User: The target is FecR, the iron(III) dicitrate transmembrane sensor protein from Pseudomonadota.

Target sequence: MLTFHDAPLSEVVETLARYRSGVLRCDPAVADLRLSGTFPLGDPDAILQVIAQTLPITLRFITRYWVTLVPA

Starting nanobody, numbered sequentially: QVQLVESGGGLVQAGGSLRLSCAASGSINSAVFRGWYRQAPGKERELVAAIISRSKLIYADSVKGRFTISRDNAKNTVYLQMNSLKPEDTAVYYCNFIKADPHGNSVSFDDYWGKGTPVTVSS

Predicted starting complex, target first:
Amino acid sequence: MLTFHDAPLSEVVETLARYRSGVLRCDPAVADLRLSGTFPLGDPDAILQVIAQTLPITLRFITRYWVTLVPA
Amino acid sequence: QVQLVESGGGLVQAGGSLRLSCAASGSINSAVFRGWYRQAPGKERELVAAIISRSKLIYADSVKGRFTISRDNAKNTVYLQMNSLKPEDTAVYYCNFIKADPHGNSVSFDDYWGKGTPVTVSS
Repeated sequence: MLTFHDAPLSEVVETLARYRSGVLRCDPAVADLRLSGTFPLGDPDAILQVIAQTLPITLRFITRYWVTLVPA
Repeated sequence: QVQLVESGGGLVQAGGSLRLSCAASGSINSAVFRGWYRQAPGKERELVAAIISRSKLIYADSVKGRFTISRDNAKNTVYLQMNSLKPEDTAVYYCNFIKADPHGNSVSFDDYWGKGTPVTVSS
């Protein structure tokens, strides 16, 4: 379980990057968006998809192993 | 407050099929995540399948082609059809829903879990 308490998106991205292969980066323009919640560790990409549905961000795939969170 | 109740688990022979149901006590149409996790003894809980937002589907690689997630909005119910079951699918299966509560530059996620329904696949 990963728990975030009003955490900046940059911190969330850094934490999730530890649990997936490849590169995960956060554009500074969206780094200060905040989230709270508890997520199972089983699939960090599912967590990213949930975040992208709720915050004004888009997942930009430079390759399938390099993902950047950018403004929607 | 949302309560989730799973059903449909049990004992089945390898190669068999089961259909799990997750009934919600309140409206879940606005949920951003509707999914199934499983946990075998001594292992971490893992994502099996999910519907993200209205229609984006995610499956664990180990179940792709064998499991299908679906929902019935009129019944506030999510289903997991499990075909071609293997002994390694033996676990307690949990229903999980996540609602989002956005507030300006922030969002809070509220997660809801069922109590689980055990599935045993015998060889």

Expert: All structures and outcomes here come from computational prediction, and none is measured in a lab.

User: The first step is Ala100Asn + Ser106Asp + Phe109Asn, in the binder's CDR3. What does it do?

Expert: Ala100 rests on target Thr54, and Ser106 on target Arg34. Phe109 sits among the target's Leu35, Phe39, Val50 and Thr54, with a backbone hydrogen bond to Ser36. The combination is computed to be strongly unfavorable, and no reliable binding arrangement emerges. Putting a polar amide in a hydrophobic pocket is a plausible cause, though the three mutations cannot be separated. The starting design remains the reference.

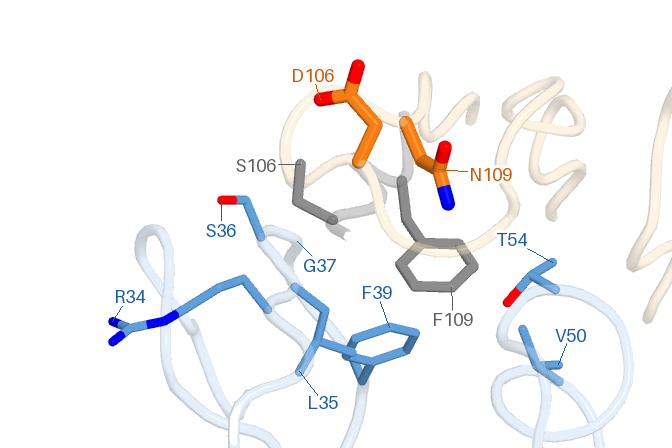
Phe109Asn and Ser106Asp are overlaid on the earlier pose near target Arg34, Leu35, Phe39 and Val50, with old side chains gray, new ones orange and target residues blue. Only one of the repeated predictions is pictured each time, with dashes for its possible hydrogen bonds; the text goes by what most predictions agree on, which may be fewer bonds.

User: What about Pro102Arg, also in CDR3?

Expert: Pro102 has no consistent contact with the target. This mutation is computed to be favorable and becomes the reference. Arg102 lies against target Pro56, while binder Ser106 eases away from target Arg34. The long side chain probably extends the interface to a surface that proline cannot reach.

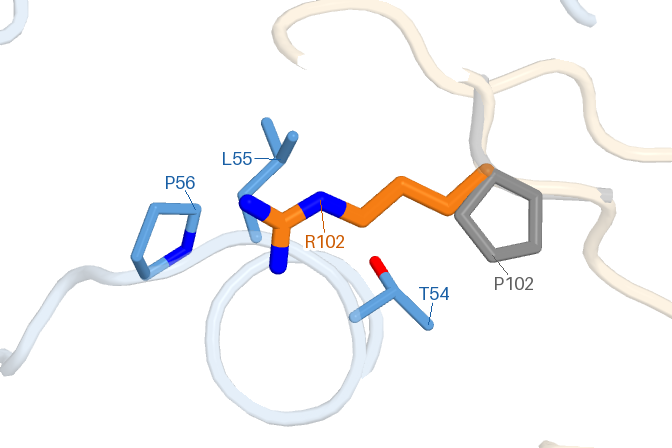
Pro102Arg is shown with target Thr54, Leu55 and Pro56.

User: And Ser108Asp in the same loop?

Expert: Ser108 only grazes target Ser36. The computed effect is neutral, so the reference stays. Aspartate makes the same glancing contact, and binder Ser106 settles back on target Arg34. This side chain seems too little engaged for its charge to matter.

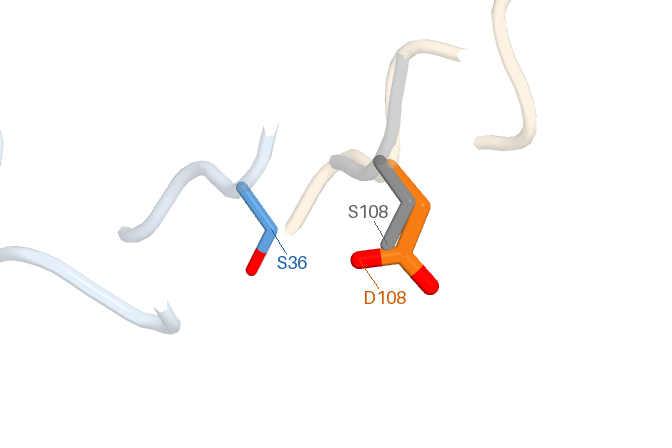
Ser108Asp is shown with target Ser36.

User: How does Ser53Arg + Val107Ala + Phe109Trp fare?

Expert: Ser53, in CDR2, touches target Gln53. Val107 lies against target Leu35 and Leu55 and makes backbone hydrogen bonds to Arg34 and Ser36, while Phe109 fills its hydrophobic pocket. Together the mutations are computed to be highly unfavorable and are dropped.

Arg53 gains hydrogen bonds to target Gln53, and Trp109 adds target Gly37, Ile51 and a hydrogen bond to Thr54. However, Ala107 loses target Leu35, and binder Val32 loses target Thr54. Tryptophan may crowd the pocket or alanine may leave a gap, but neither is tested alone.

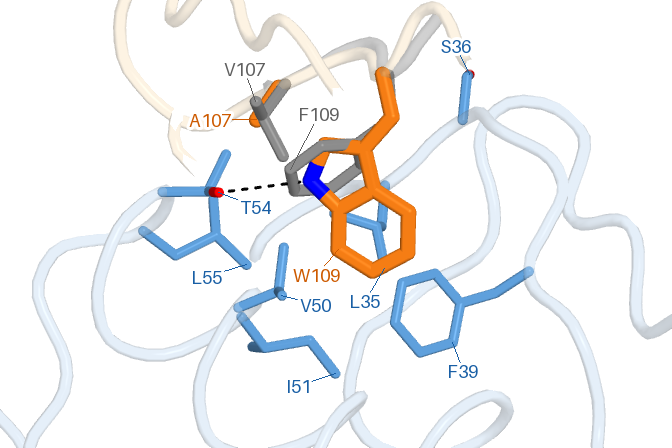
Phe109Trp and Val107Ala are shown with target Leu35, Phe39, Val50, Ile51, Thr54 and Leu55.

User: What happens with Ser106Asn?

Expert: In the reference, Ser106 just brushes target Asp6 and Arg34. The swap is computed to be unfavorable and is not kept. Asn106 sits more firmly on Arg34, but binder Val32 and Ala100 both lose target Thr54. A closer fit here may shift the binder at the expense of contacts elsewhere.

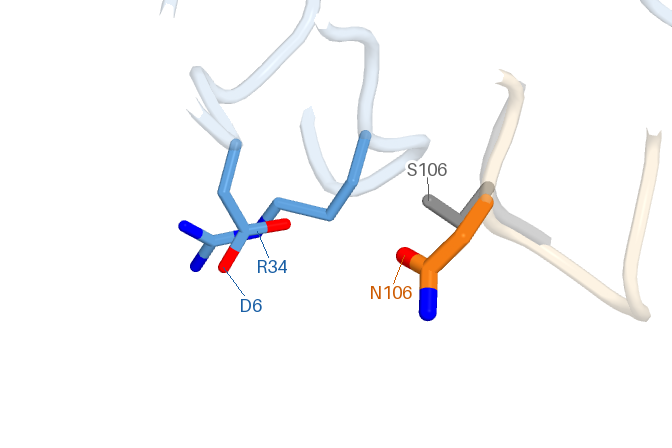
Ser106Asn is shown with target Asp6 and Arg34.

User: What does Ser106Pro + Val107Gly + Phe109Asn give?

Expert: Ser106 lightly touches the target, while Val107 and Phe109 supply hydrophobic packing and backbone bonds to the target strand at Arg34 and Ser36. The result is computed to be strongly unfavorable, so the reference is unchanged. No dependable complex is predicted. Two nonpolar side chains disappear, and proline and glycine both tend to disrupt strand pairing. Phe109Asn is shared with the first step, which makes it a suspect without isolating it.

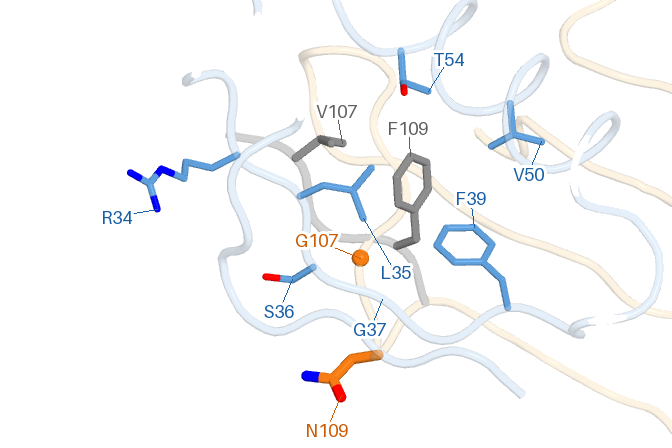
Phe109Asn and Val107Gly are overlaid on the earlier pose near target Arg34, Leu35, Ser36, Phe39 and Val50.

User: How about Lys56Ile in CDR2?

Expert: Lys56 leans on Gln49 in the target's helix. Isoleucine is computed to be favorable here and joins the reference. It contacts target Gln53 instead, while binder Val32 gains target Val50 and binder Ile52 gains target Ala46. A compact nonpolar side chain probably lets CDR1 and CDR2 seat more snugly along the helix.

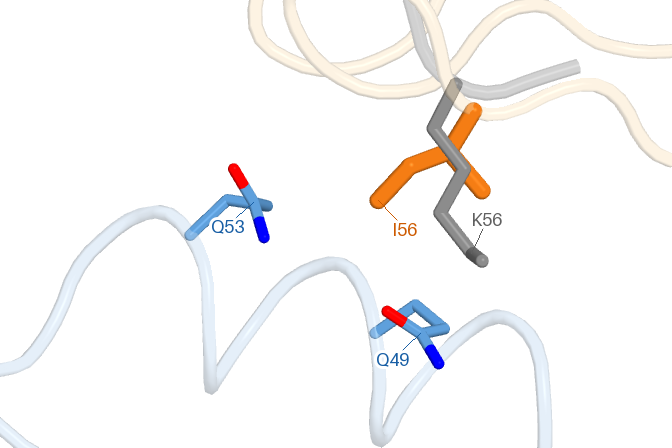
Lys56Ile is shown with target Gln49 and Gln53.

User: What comes of Ile58Arg + His103Ser + Ser108Asp?

Expert: Ile58, in CDR2, touches target Ala46. His103 has no lasting contact, and Ser108 skims target Ser36. This set is computed to be favorable, and all three mutations enter the reference.

Arg58 spans target Asp43, Asp45 and Ala46 and forms a salt bridge with Asp43. Ser103 stays clear of the target, and Asp108 still only skims Ser36. Pairing a positive charge with this acidic patch is the likeliest explanation, though Ile58Arg is not tested alone.

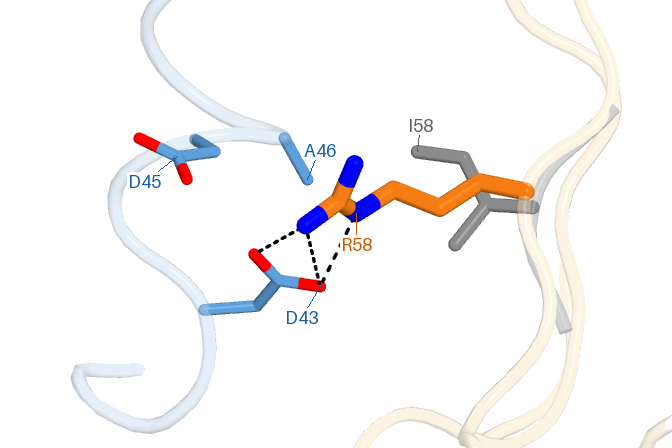
Ile58Arg is shown with target Asp43, Asp45 and Ala46.

User: What about Phe33Val in CDR1?

Expert: Phe33 rests against target Val50. Valine is computed to be very unfavorable and is discarded. Val33 touches target Leu41 instead, and the interface rearranges. Binder Tyr37 bonds to that leucine's backbone, binder Ile98 moves from target Phe39 to Pro40, and binder Leu47 and Ile56 lose target Asp43 and Gln53, respectively. The aromatic ring appears to help hold the binder in position on the helix.

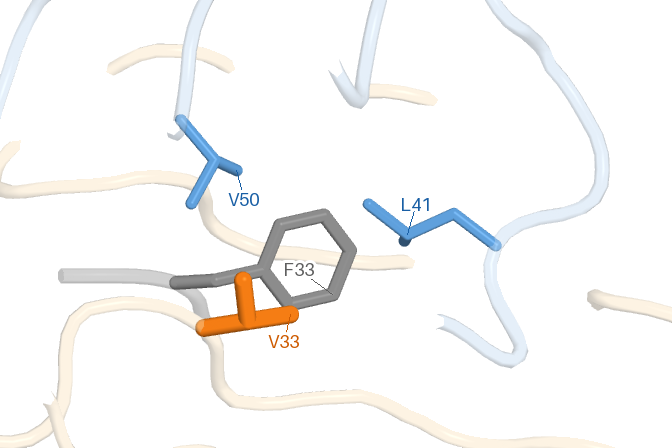
Phe33Val is shown with target Leu41 and Val50.

User: And Ile56Thr?

Expert: Ile56 lies against target Gln53. This substitution is computed to be unfavorable, so isoleucine stays. Thr56 hydrogen-bonds to Gln53, but binder Val32 and Ala100 come off target Thr54. Since isoleucine outperforms both lysine and threonine, nonpolar packing seems to suit this position better than a polar group.

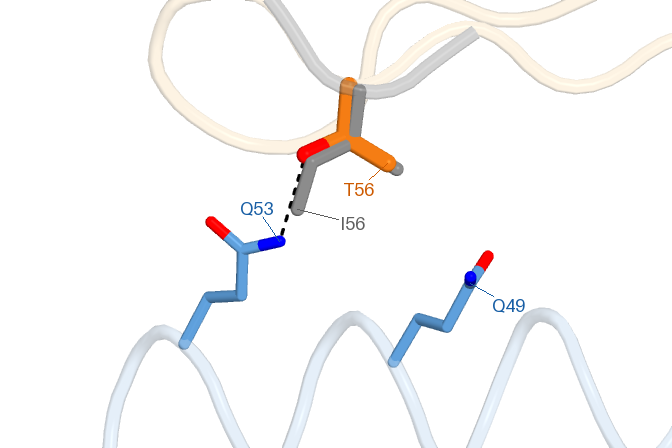
Ile56Thr is shown with target Gln49 and Gln53.

User: How does Ala31Ile + Ser53Gly + Asp111Asn compare?

Expert: Ala31, in CDR1, has no regular target contact. Ser53 now touches and hydrogen-bonds to target Gln53, and Asp111, in CDR3, grazes target Thr38. The trio is computed to be neutral and is not adopted.

Ile31 finds no partner, and Gly53 hardly reaches Gln53. Binder Asn111 and Arg102 gain hydrogen bonds to the target backbone at Thr38 and Thr54, respectively. Meanwhile, binder Val32 loses target Val50, Ile56 loses target Gln53, and Trp113 loses target Met1. These gains and losses may cancel.

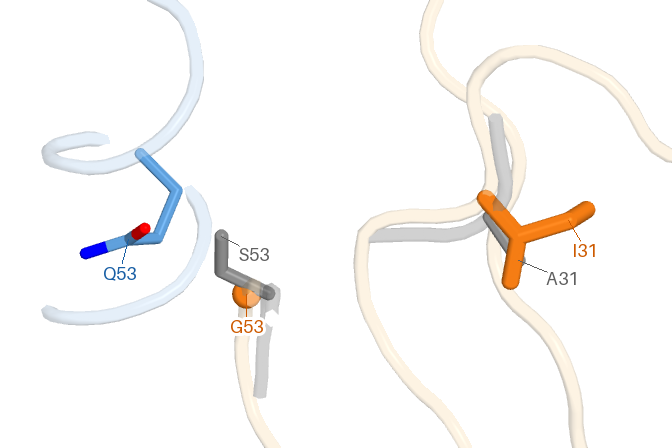
Ser53Gly and Ala31Ile are shown with target Gln53.

User: What does Leu57Ile do in CDR2?

Expert: Leu57 makes no persistent contact with the target. The computed outcome is essentially unchanged, and the reference holds. Ile57 is equally uninvolved, although binder Arg58 loses some packing against target Asp43. A conservative swap outside the contact surface probably has little to alter.

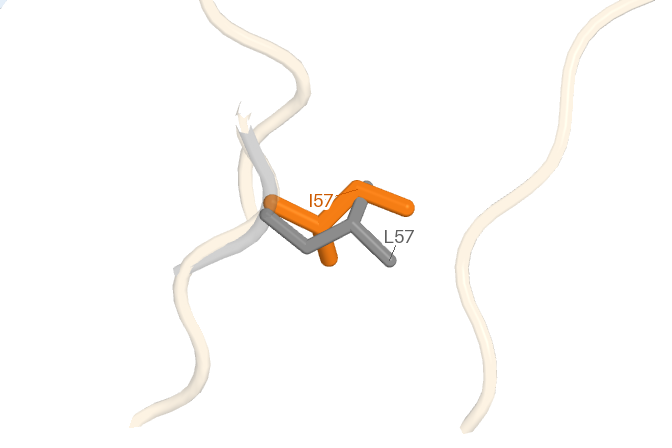
Leu57Ile is shown, with no target residue near enough to draw.

User: And Ser30Asn in CDR1?

Expert: Ser30 has no stable partner on the target. The mutation is computed to make no real difference and is left out. Asn30 finds no partner either, which likely explains the result.

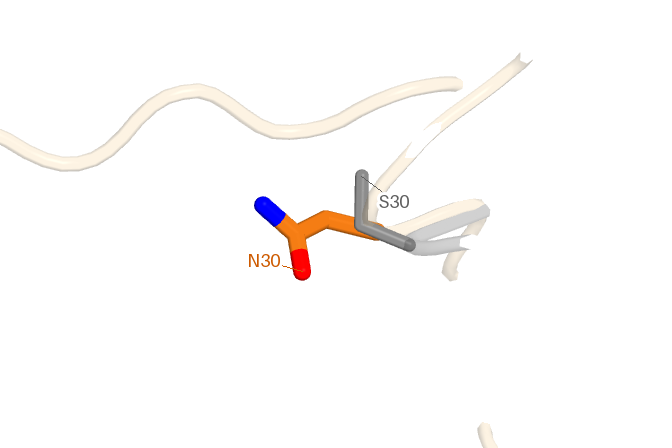
Ser30Asn is shown without target residues, as none lies close enough.

User: What about Ser53Gly by itself?

Expert: Ser53 has its packing and hydrogen bond with target Gln53. Removing the side chain is computed to be neutral, and the reference keeps serine. Gly53 barely meets Gln53, but binder Val32 picks up that residue, and binder Arg102 bonds to the backbone of target Thr54. The serine's hydrogen bond looks dispensable, perhaps because other contacts compensate.

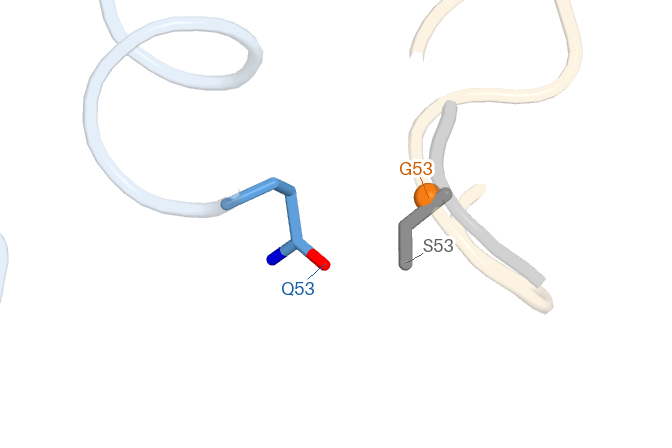
Ser53Gly is shown with target Gln53.

User: How does Val32Leu fare in CDR1?

Expert: Val32 nestles against target Val50 and Thr54. Leucine is computed to be strongly unfavorable and is not carried forward. It keeps both contacts and adds target Gln53, while binder Arg102 gains a bond to the backbone of target Thr54. These contacts do not explain the loss. Possibly the longer side chain fits poorly in a space suited to valine.

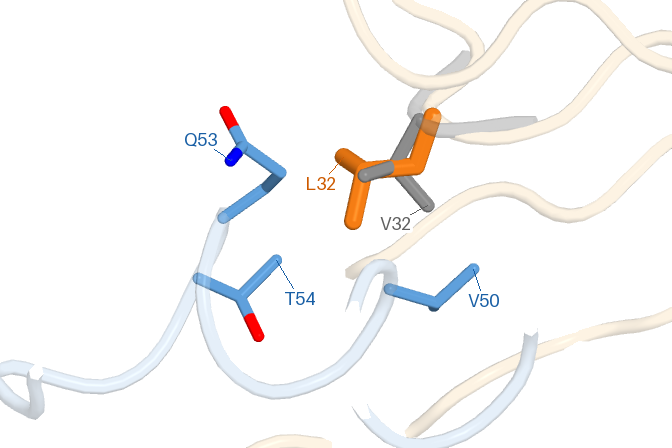
Val32Leu is shown with target Val50, Gln53 and Thr54.

User: What happens with Ser53Asn + Arg58Ala + Asp111Ala?

Expert: Ser53 bonds to target Gln53, Arg58 covers the acidic patch around target Asp43, and Asp111 brushes target Thr38. The combination is computed to be unfavorable, leaving the reference as it is. Asn53 and Ala111 preserve the old contacts, whereas Ala58 no longer engages the target. Losing the salt bridge and its surrounding packing is the probable cause, although the other mutations may contribute.

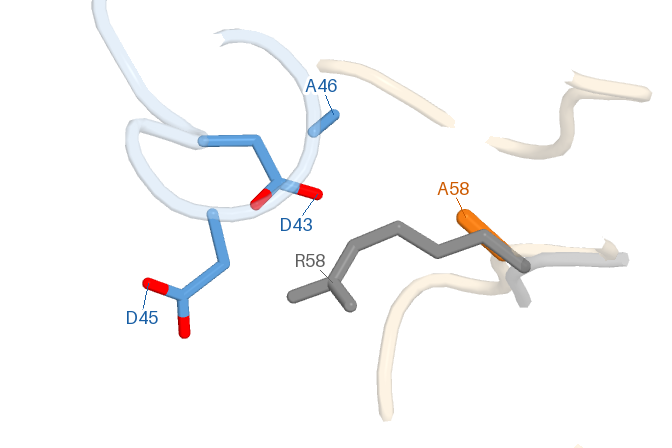
Arg58Ala is shown with target Asp43, Asp45 and Ala46.

User: And Phe33Ser + Ser53Arg + Asp111Ser?

Expert: Phe33 sits on target Val50, Ser53 bonds to target Gln53, and Asp111 lightly touches target Thr38. These mutations are computed to be unfavorable together and are set aside.

Ser33 scarcely reaches Val50, while Arg53 and Ser111 bond to the target backbone at Gln53 and Thr38. Binder Ile56 gains target Gln49, and binder Arg58 loses packing on target Asp43. Loss of the ring may again be responsible, but it is not isolated, and the contacts leave unclear why this setback is milder than Phe33Val.

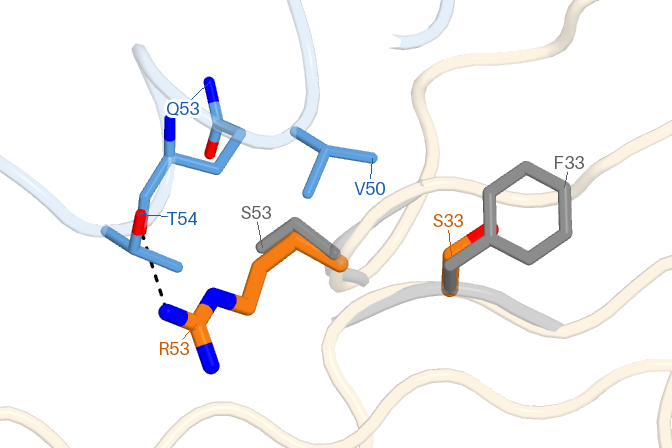
Ser53Arg and Phe33Ser are shown with target Val50, Gln53 and Thr54.

User: Which design comes out best overall?

Expert: It carries Lys56Ile + Ile58Arg + Pro102Arg + His103Ser + Ser108Asp. It is computed to be far more favorable than the start, with a confidently predicted interface.

Its sequence is: QVQLVESGGGLVQAGGSLRLSCAASGSINSAVFRGWYRQAPGKERELVAAIISRSILRYADSVKGRFTISRDNAKNTVYLQMNSLKPEDTAVYYCNFIKADRSGNSVDFDDYWGKGTPVTVSS

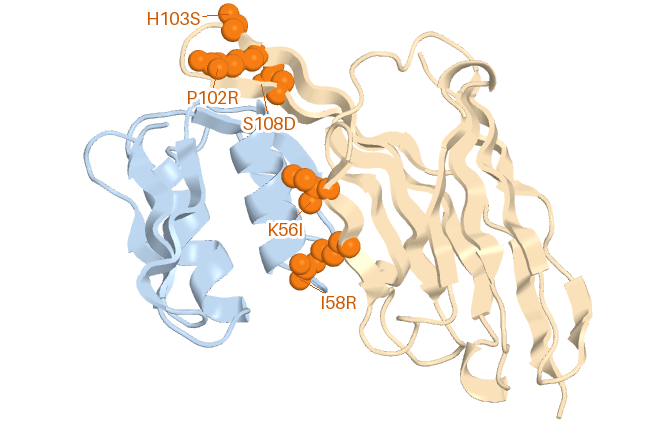
The whole final complex is shown with the target pale blue, the binder pale orange and the side chains that differ from the start as orange spheres.

User: What does this target want from a binder?

Expert: The predictions favor a CDR3 that pairs with the target strand at Arg34 and Ser36 through the backbones of binder Asn105, Val107 and Phe109. They also favor retaining Val107 and Phe109 against the hydrophobic surface around target Leu35, Phe39 and Leu55, though those two are only changed in combinations.

Along the target helix, the preference is for compact Val32 and aromatic Phe33 against target Val50, and nonpolar Ile56 against target Gln53. At the edges, binder Arg102 reaches target Pro56, and a positive side chain at binder position 58 appears to suit target Asp43. Binder positions 30, 53, 57 and 108 tolerate the single substitutions tried.

The predictions argue against enlarging binder Val32, removing the Phe33 ring, putting asparagine at 106, making position 56 polar, or stripping the hydrophobic side chains from CDR3. An added contact or hydrogen bond is no guarantee of better predicted binding, especially when packing on target Val50 or Thr54 is lost.